# Workshop notes: a minibinder for an AA1-like domain-containing protein

The target is the AA1-like domain-containing protein from Penicillium angulare; the sequence shown may be one domain of it.

Target sequence: MKAIYILSALVGTVLSSPAPLPWERPYVTMSFSNDLSGTPAPITVNVPANNISHDITEGGPNKYVSSVQLTDQSHASPNFECRVKVSGPFEYESTLTPSRTFISFGKQVLLNSVSVRCDNH

Starting binder, the first parent sequence: MEHLSDANLALAVRNARKVIEKLVDKGGDASDEGLEENLEILRVAIRRDGKPEYKRLYRRLRAYIRRRRAQ

In silico complex, binder last:
Amino acid sequence: MKAIYILSALVGTVLSSPAPLPWERPYVTMSFSNDLSGTPAPITVNVPANNISHDITEGGPNKYVSSVQLTDQSHASPNFECRVKVSGPFEYESTLTPSRTFISFGKQVLLNSVSVRCDNH
Amino acid sequence: MEHLSDANLALAVRNARKVIEKLVDKGGDASDEGLEENLEILRVAIRRDGKPEYKRLYRRLRAYIRRRRAQ
Repeated sequence: MKAIYILSALVGTVLSSPAPLPWERPYVTMSFSNDLSGTPAPITVNVPANNISHDITEGGPNKYVSSVQLTDQSHASPNFECRVKVSGPFEYESTLTPSRTFISFGKQVLLNSVSVRCDNH
Repeated sequence: MEHLSDANLALAVRNARKVIEKLVDKGGDASDEGLEENLEILRVAIRRDGKPEYKRLYRRLRAYIRRRRAQ
């Protein structure tokens, strides 16, 4: 089973939203947006909470974003942690948690330079 | 934060509300950076739309931060 396949199925499940069943893998849902653009077209990504770095490729090679925020944390433990890393000439790293739900990168970055590693703790 | 779309601001406010409820109702903890970001989100929301709820949330969070810093 490929990670892409699992991610697609979980997005559908979020729309109907009772508590996850015991066999469902934990994940964290977040939205990347370009708040510094006149046309902020957000993209929502489900990130498996399996402590493996996930490259954010869902927006393609030319998507610019300036921020990320949590959209759904109901499918992860109350102590989850997501490390968000921007790679390239301007490196950035910060953390999304149940108490810190918004990160600004301070500038526009290519979304495909962003990786996220979520740990369910 | 002044540049957030109305939809992204609404989502940020929804998340801030949940954080405040957890901190106040359940005695949870948060980083200083997260607390300050949530204050700024609420400040922006109040500037765009001065709903009484946003002002109440802002006051609750500010009071929590002041109490924590006094400890």

The structures and binding effects below are all computed, taken from how a structure prediction model rates each interface, and none is measured.

1. What does N15V do to the binder's predicted affinity for the target? Asn15 sits in the binder's first helix. Its side chain hydrogen-bonds to the backbone of target Leu70, and it also packs against target Thr101. The mutation swaps a polar side chain for a greasy one of similar size. Prediction: lowers it, by a wide margin. The model no longer settles on a reliable placement, so no new contacts can be read. A likely reason is that valine's side chain cannot form the hydrogen bond that asparagine makes. The parent sequence keeps Asn15.

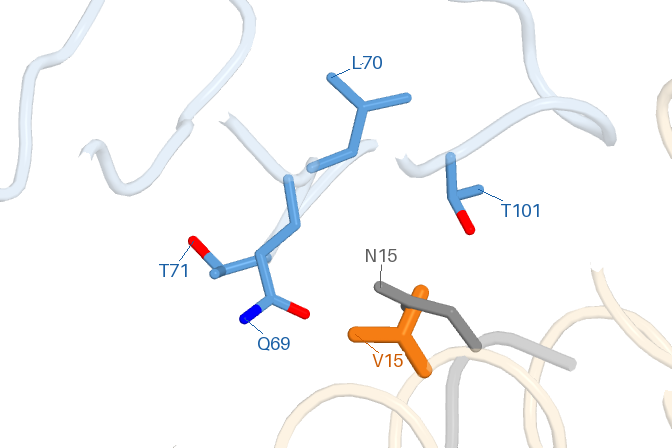
Close-up of N15V, with the old side chain in gray, the new one in orange and target residues Gln69, Leu70, Thr71 and Thr101 in blue. Here and below, any dashes link polar atoms that lie close in one sampled model; only those that persist from model to model count as bonds in the text.

2. Could E37Y cost the binder some of its predicted grip on the target? Glu37, in the binder's second helix, forms a salt bridge with target Arg100. Tyrosine is larger, aromatic and uncharged. Prediction: yes, the grip loosens greatly. Tyr37 is not short of contacts: it packs on target Arg100 and Phe102 and hydrogen-bonds to Thr101 and to the backbone of Phe102. Binder Asn38 also gains a hydrogen bond to the backbone of target Ser99, while binder Leu4 loses its contact with target Asp35. The new contacts apparently do not make up for the lost negative charge facing Arg100. Glu37 stays in the parent sequence.

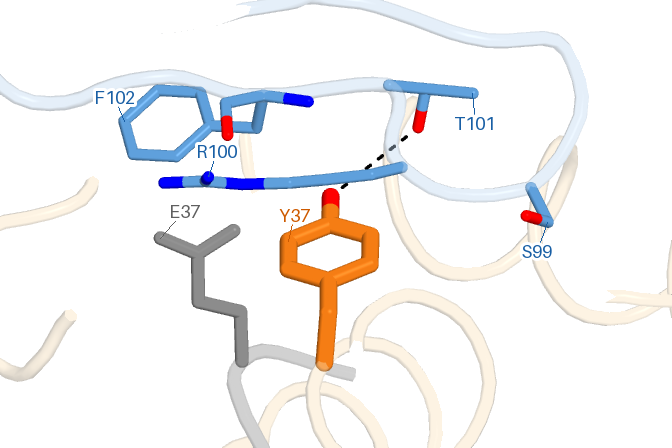
Close-up of E37Y, with target residues Ser99, Arg100, Thr101 and Phe102 drawn.

3. Explain what N38D does to the predicted binding of the binder. Asn38 is the next residue along the second helix, and it makes only marginal contact with target Ser99. The mutation keeps the size nearly constant but adds a negative charge. Prediction: it impairs binding severely. The model gives no trustworthy pose for this design, so its contacts cannot be compared. The slight contact made by Asn38 does not explain so large a loss, and the cause stays open. The parent sequence is unchanged.

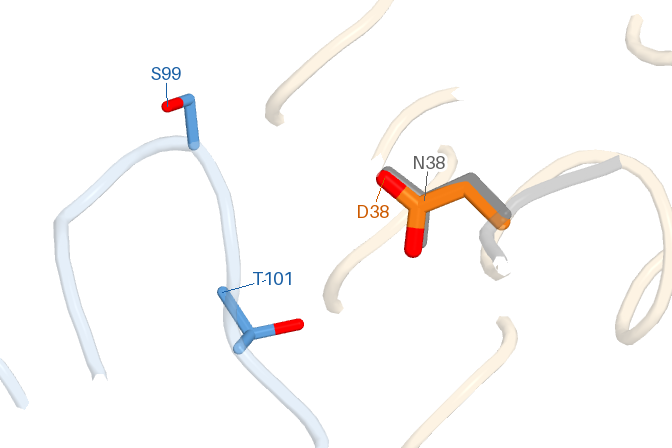
Close-up of N38D, with the variant laid onto the earlier design's pose and target residues Ser99 and Thr101 drawn.

4. Is predicted binding to the target diminished in the R14K variant? Arg14, in the first helix, hydrogen-bonds through its side chain to the backbone of target Thr71. Lysine keeps the positive charge. Prediction: no, it is essentially undiminished. Lys14 makes no lasting contact with the target, yet the design holds level. The hydrogen bond from Arg14 therefore seems to contribute little. With nothing gained, the parent sequence keeps arginine.

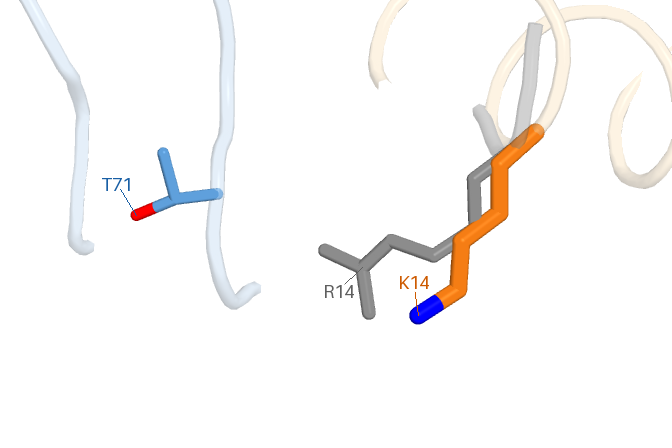
Close-up of R14K, with target residue Thr71 drawn.

5. For my report I need a short answer, if you would be so kind: what is the expected effect of M1V on binding? Met1 lies in the loop that opens the binder chain, where it packs on target Phe102. Valine is also greasy, but shorter. Prediction: expected to diminish binding. Val1 still packs on Phe102, and binder Glu37 now touches that residue too. The smaller side chain probably covers less of the aromatic ring. Met1 remains in the parent sequence.

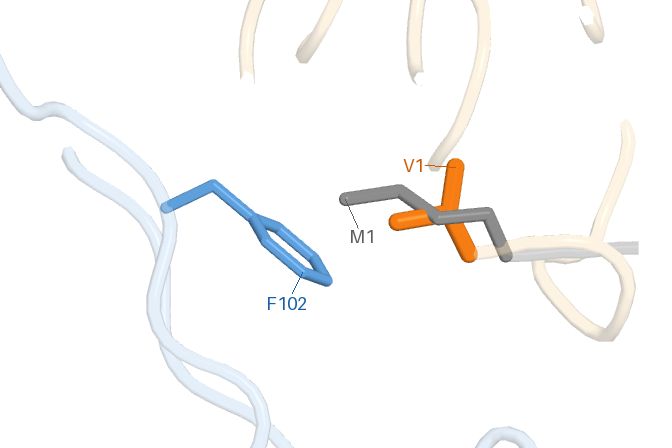
Close-up of M1V, with target residue Phe102 drawn.

6. Would ordering M1F give me a better binder, by prediction, than I have now? The position is the same, with Met1 packing on target Phe102, but the replacement is now large and aromatic. Prediction: no, a roughly equivalent binder. Phe1 packs on Phe102 just as Met1 does. A big greasy side chain seems to be what matters here, whether or not it is aromatic. The parent sequence continues with methionine.

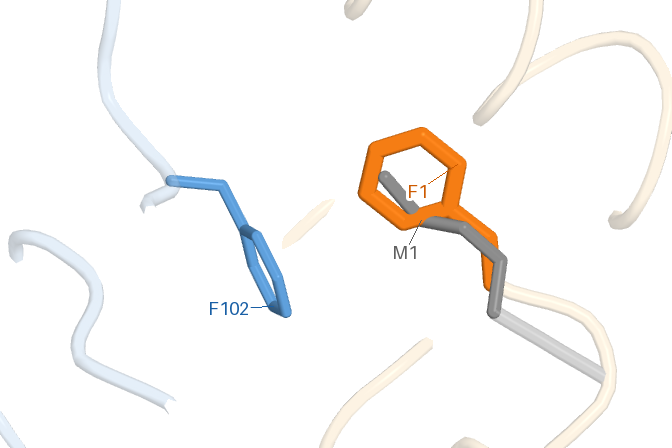
Close-up of M1F, with target residue Phe102 drawn.

7. What does A12P do to the binder's predicted affinity for the target? Ala12 is in the first helix, and its contact comes from the backbone, which hydrogen-bonds to target Gln69. Prediction: lowers it drastically. The model finds no dependable way to dock this design, so the contacts are unreadable. Proline is well known to disturb helices, and a disturbed first helix would plausibly upset the whole interface. Ala12 stays.

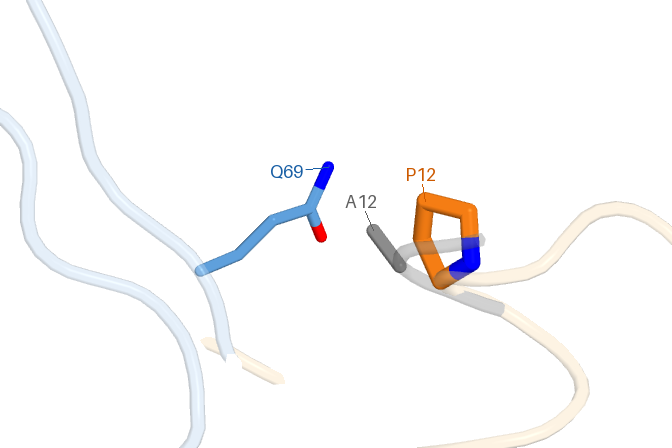
Close-up of A12P, with the variant laid onto the earlier design's pose and target residue Gln69 drawn.

8. Could R14Y cost the binder some of its predicted grip on the target? Arg14 still hydrogen-bonds to the backbone of target Thr71. Tyrosine removes the charge and brings an aromatic ring. Prediction: no, the grip stays about as before. Tyr14 has no stable contact with the target. As with lysine, losing the arginine's hydrogen bond changes little, so the position looks tolerant. The parent sequence does not change.

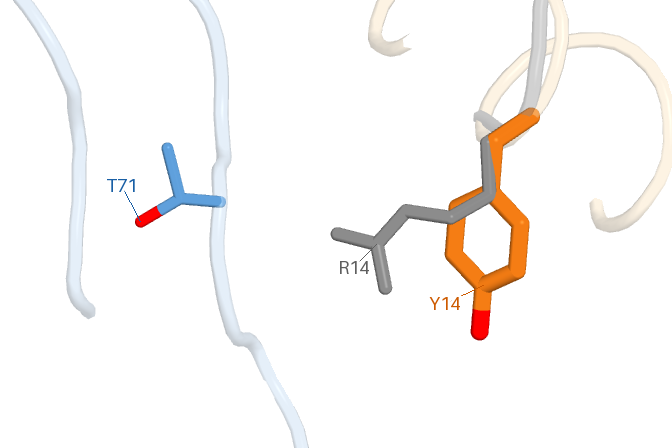
Close-up of R14Y, with target residue Thr71 drawn.

9. Explain what L35D does to the predicted binding of the binder. Leu35 is in the second helix and has no lasting contact with the target. The mutation replaces a greasy side chain with a negatively charged one. Prediction: it enhances binding, clearly. Asp35 of the binder does not reach the target either. The changes appear elsewhere: binder His3 now packs on target Asp35, Ser37 and Gly38, while binder Asn8 gives up its hydrogen bond to target Ser33. These shifts do not clearly explain the gain. L35D is carried forward into the parent sequence.

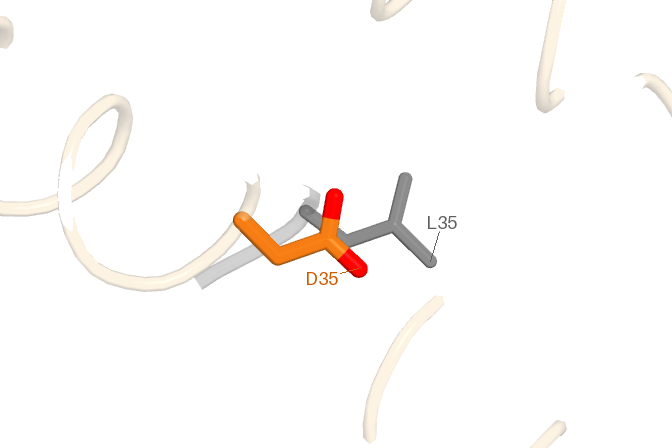
Close-up of L35D, where no target residue is close enough to be drawn.

10. Is predicted binding to the target diminished in the N15H variant? Asn15 has kept its side-chain hydrogen bond to the backbone of target Leu70 and its packing on Thr101. Histidine is polar too, but bulkier. Prediction: yes, strongly diminished. Once more the model offers no pose worth trusting. Since histidine can also hydrogen-bond, polarity alone is evidently not enough, and its extra size may be the problem. The parent sequence retains Asn15.

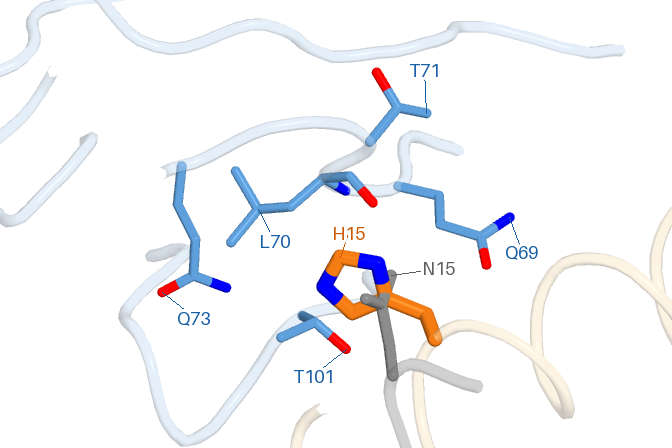
Close-up of N15H, with target residues Gln69, Leu70, Thr71, Gln73 and Thr101 drawn.

11. For my report I need a short answer, if you would be so kind: what is the expected effect of V19H on binding? Val19, in the first helix, packs on target Ser99. Histidine is larger and polar. Prediction: expected to diminish binding greatly. His19 still packs on Ser99, binder Asn8 regains its bond to target Ser33, and binder Glu33 forms a salt bridge with target Arg100. Against that, binder His3 loses target Ser37 and Gly38, and binder Ile41 loses Phe102. The larger, polar side chain probably fits poorly here. Val19 stays in place.

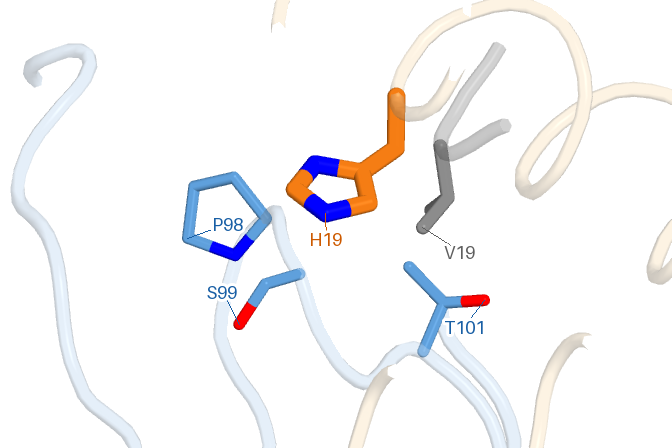
Close-up of V19H, with target residues Pro98, Ser99 and Thr101 drawn.

12. Would ordering V19A give me a better binder, by prediction, than I have now? Val19 packs on target Ser99, and this mutation trims it to a smaller greasy side chain. Prediction: no, a much worse binder. Ala19 still touches Ser99, but binder His3 loses its contacts with target Asp35, Ser37 and Gly38. Alanine likely fills too little space, which suggests that valine's size suits this spot. The parent sequence keeps it.

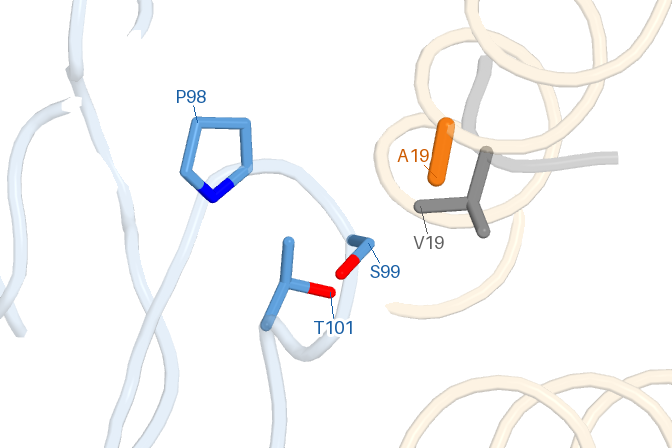
Close-up of V19A, with target residues Pro98, Ser99 and Thr101 drawn.

13. What does E37D do to the binder's predicted affinity for the target? In the current parent sequence Glu37 no longer holds its salt bridge; it only grazes target Arg100, Phe102 and Ser104. Aspartate has the same charge on a shorter side chain. Prediction: raises it, clearly. Asp37 forms a salt bridge with Arg100. Binder Asn8 hydrogen-bonds to target Ser33 and Asp35, and the backbone of binder Asp29 bonds to Ser99, although binder His3 loses target Asp35, Ser37 and Gly38. The regained charge pairing is a plausible contributor. E37D joins L35D in the parent sequence.

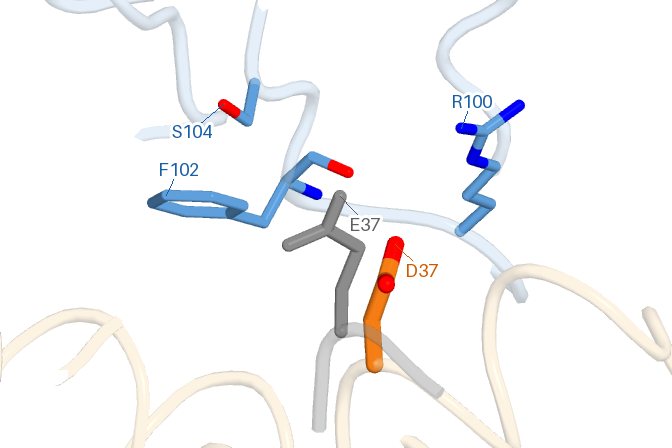
Close-up of E37D, with target residues Arg100, Phe102 and Ser104 drawn.

14. Could N8T cost the binder some of its predicted grip on the target? Asn8, in the first helix, hydrogen-bonds to target Ser33 and Asp35, and its backbone bonds to Gln69. Threonine is also polar. Prediction: no, the grip stays much as before. Thr8 makes all the same contacts, probably because it too can hydrogen-bond through its side chain. The parent sequence stays with asparagine.

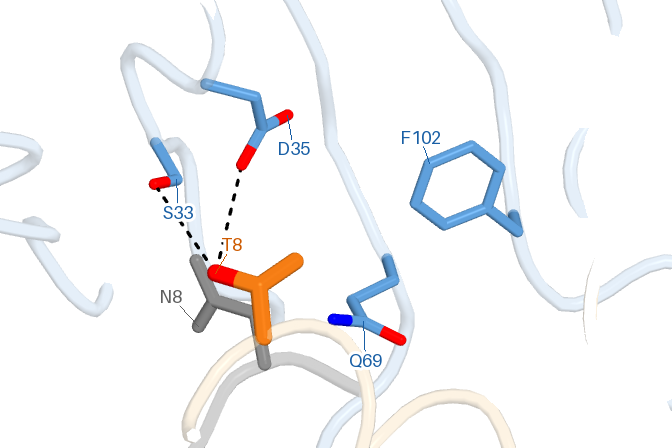
Close-up of N8T, with target residues Ser33, Asp35, Gln69 and Phe102 drawn.

15. Explain what S31Q does to the predicted binding of the binder. Ser31 sits in the loop between the binder's helices and packs on target Ser99. Glutamine is polar as well, but considerably longer. Prediction: it impairs binding. Gln31 finds no firm contact with the target, and the backbone of binder Asp29 loses its hydrogen bond to Ser99. The longer side chain may be too big for this close approach. Ser31 is kept.

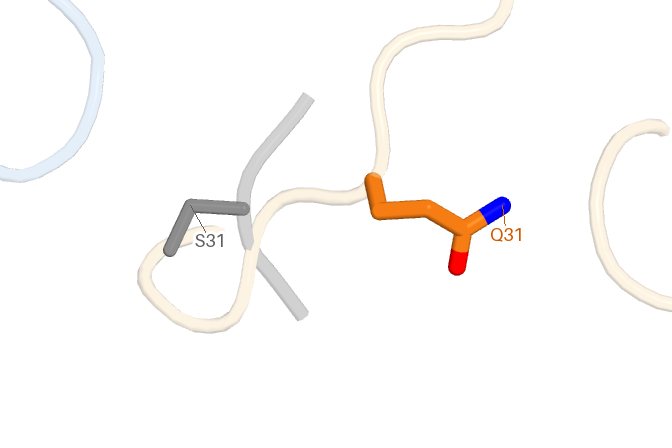
Close-up of S31Q, with the old binder laid onto the new pose and no target residue close enough to be drawn.

16. Is predicted binding to the target diminished in the K22M variant? Lys22, in the first helix, only brushes target Pro98. The mutation trades a charged side chain for a greasy one of similar length. Prediction: no; it is clearly enhanced. Met22 packs on both Pro98 and Ser99. A greasy side chain probably suits proline better than a charged one does. K22M enters the parent sequence beside L35D and E37D.

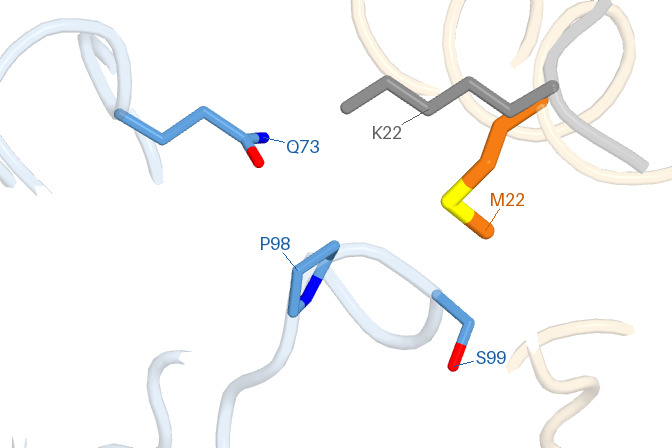
Close-up of K22M, with target residues Gln73, Pro98 and Ser99 drawn.

17. For my report I need a short answer, if you would be so kind: what is the expected effect of A12Y on binding? Ala12 still bonds to target Gln69 through its backbone. Tyrosine puts a large aromatic side chain at this small position. Prediction: expected to diminish binding severely. Tyr12 packs on target Phe102, but the backbone bond to Gln69 is gone, as is binder Arg14's bond to the backbone of Thr71. The added bulk probably prevents the close approach that alanine allows. Ala12 remains.

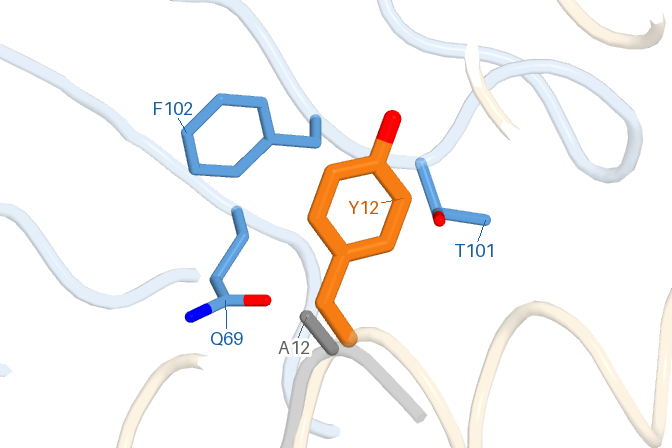
Close-up of A12Y, with target residues Gln69, Thr101 and Phe102 drawn.

18. Would ordering L4Y give me a better binder, by prediction, than I have now? Leu4, in the opening loop, packs on target Asp35 and Phe102. Tyrosine is bulkier and aromatic. Prediction: no, a worse binder. Tyr4 keeps Phe102 but loses Asp35. Nearby, binder Ser5 gains a backbone hydrogen bond to Asp35 and packs on Pro40, and binder Asn8 packs on Asp35; binder Met1 loses Phe102, and Asn8 loses its bond to Ser33. The larger ring probably crowds its neighbors. The parent sequence keeps leucine.

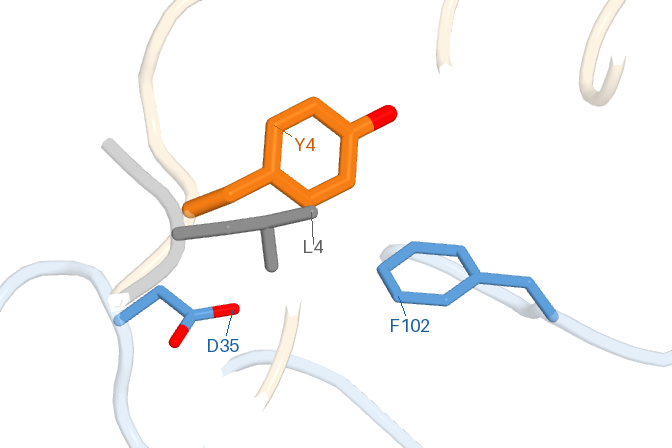
Close-up of L4Y, with target residues Asp35 and Phe102 drawn.

19. What does L11E do to the binder's predicted affinity for the target? Leu11, in the first helix, packs on target Gln69 and Thr71. Glutamate is charged where leucine is greasy. Prediction: nothing meaningful; affinity holds about steady. Glu11 packs on the same two residues. Both of them are polar, which may be why a charged side chain is tolerated. Leu11 stays in the parent sequence.

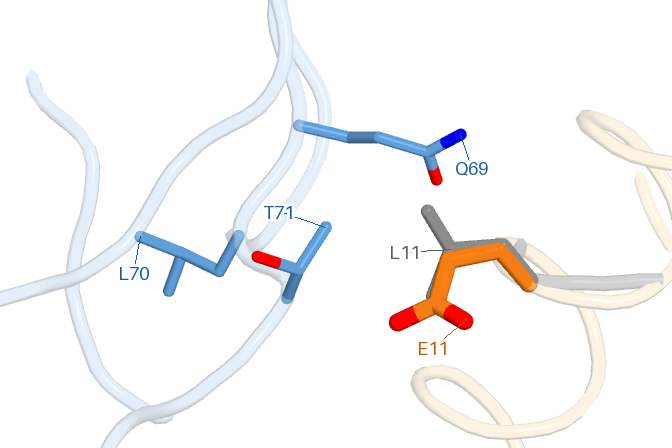
Close-up of L11E, with target residues Gln69, Leu70 and Thr71 drawn.

The best design overall is thus the parent sequence with L35D, E37D and K22M, and it is predicted to bind far better than the starting binder.

Final binder sequence: MEHLSDANLALAVRNARKVIEMLVDKGGDASDEGDEDNLEILRVAIRRDGKPEYKRLYRRLRAYIRRRRAQ

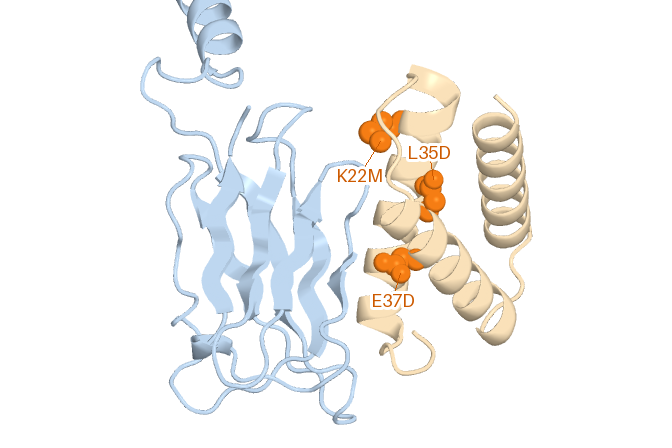
The whole final complex, with the target in pale blue, the binder in pale orange and the side chains that differ from the start shown as orange spheres.

What does this target want from a binder? The predictions favor a first helix that lies close to the target and keeps its key residues. Position 15 calls for asparagine, since neither a greasy nor a bulkier polar replacement holds up. Position 12 calls for a small residue that leaves the helix intact, so avoid proline and large rings. Position 19 favors valine over both smaller and larger side chains, and position 22 favors a greasy side chain against target Pro98 and Ser99.

Target Phe102 favors greasy partners from the opening loop: a large one at position 1, and leucine rather than tyrosine at position 4. At position 31, in the loop between the helices, small serine is preferred to longer glutamine.

In the second helix, position 37 favors a negative charge near target Arg100, with aspartate ahead of glutamate. The reason is less certain than the trend, because the final model no longer shows that salt bridge and has binder Glu33 packing on Arg100 instead. Aspartate also helps at position 35 without touching the target, yet it does great harm at position 38, so acids cannot be added freely along this helix.

Positions 8, 11 and 14 tolerate the replacements tried, which makes them reasonable places to adjust other properties of the binder. A visible contact is not proof of value: Arg14 can lose its hydrogen bond at little predicted cost, while Tyr37 gains several contacts and still falls far behind.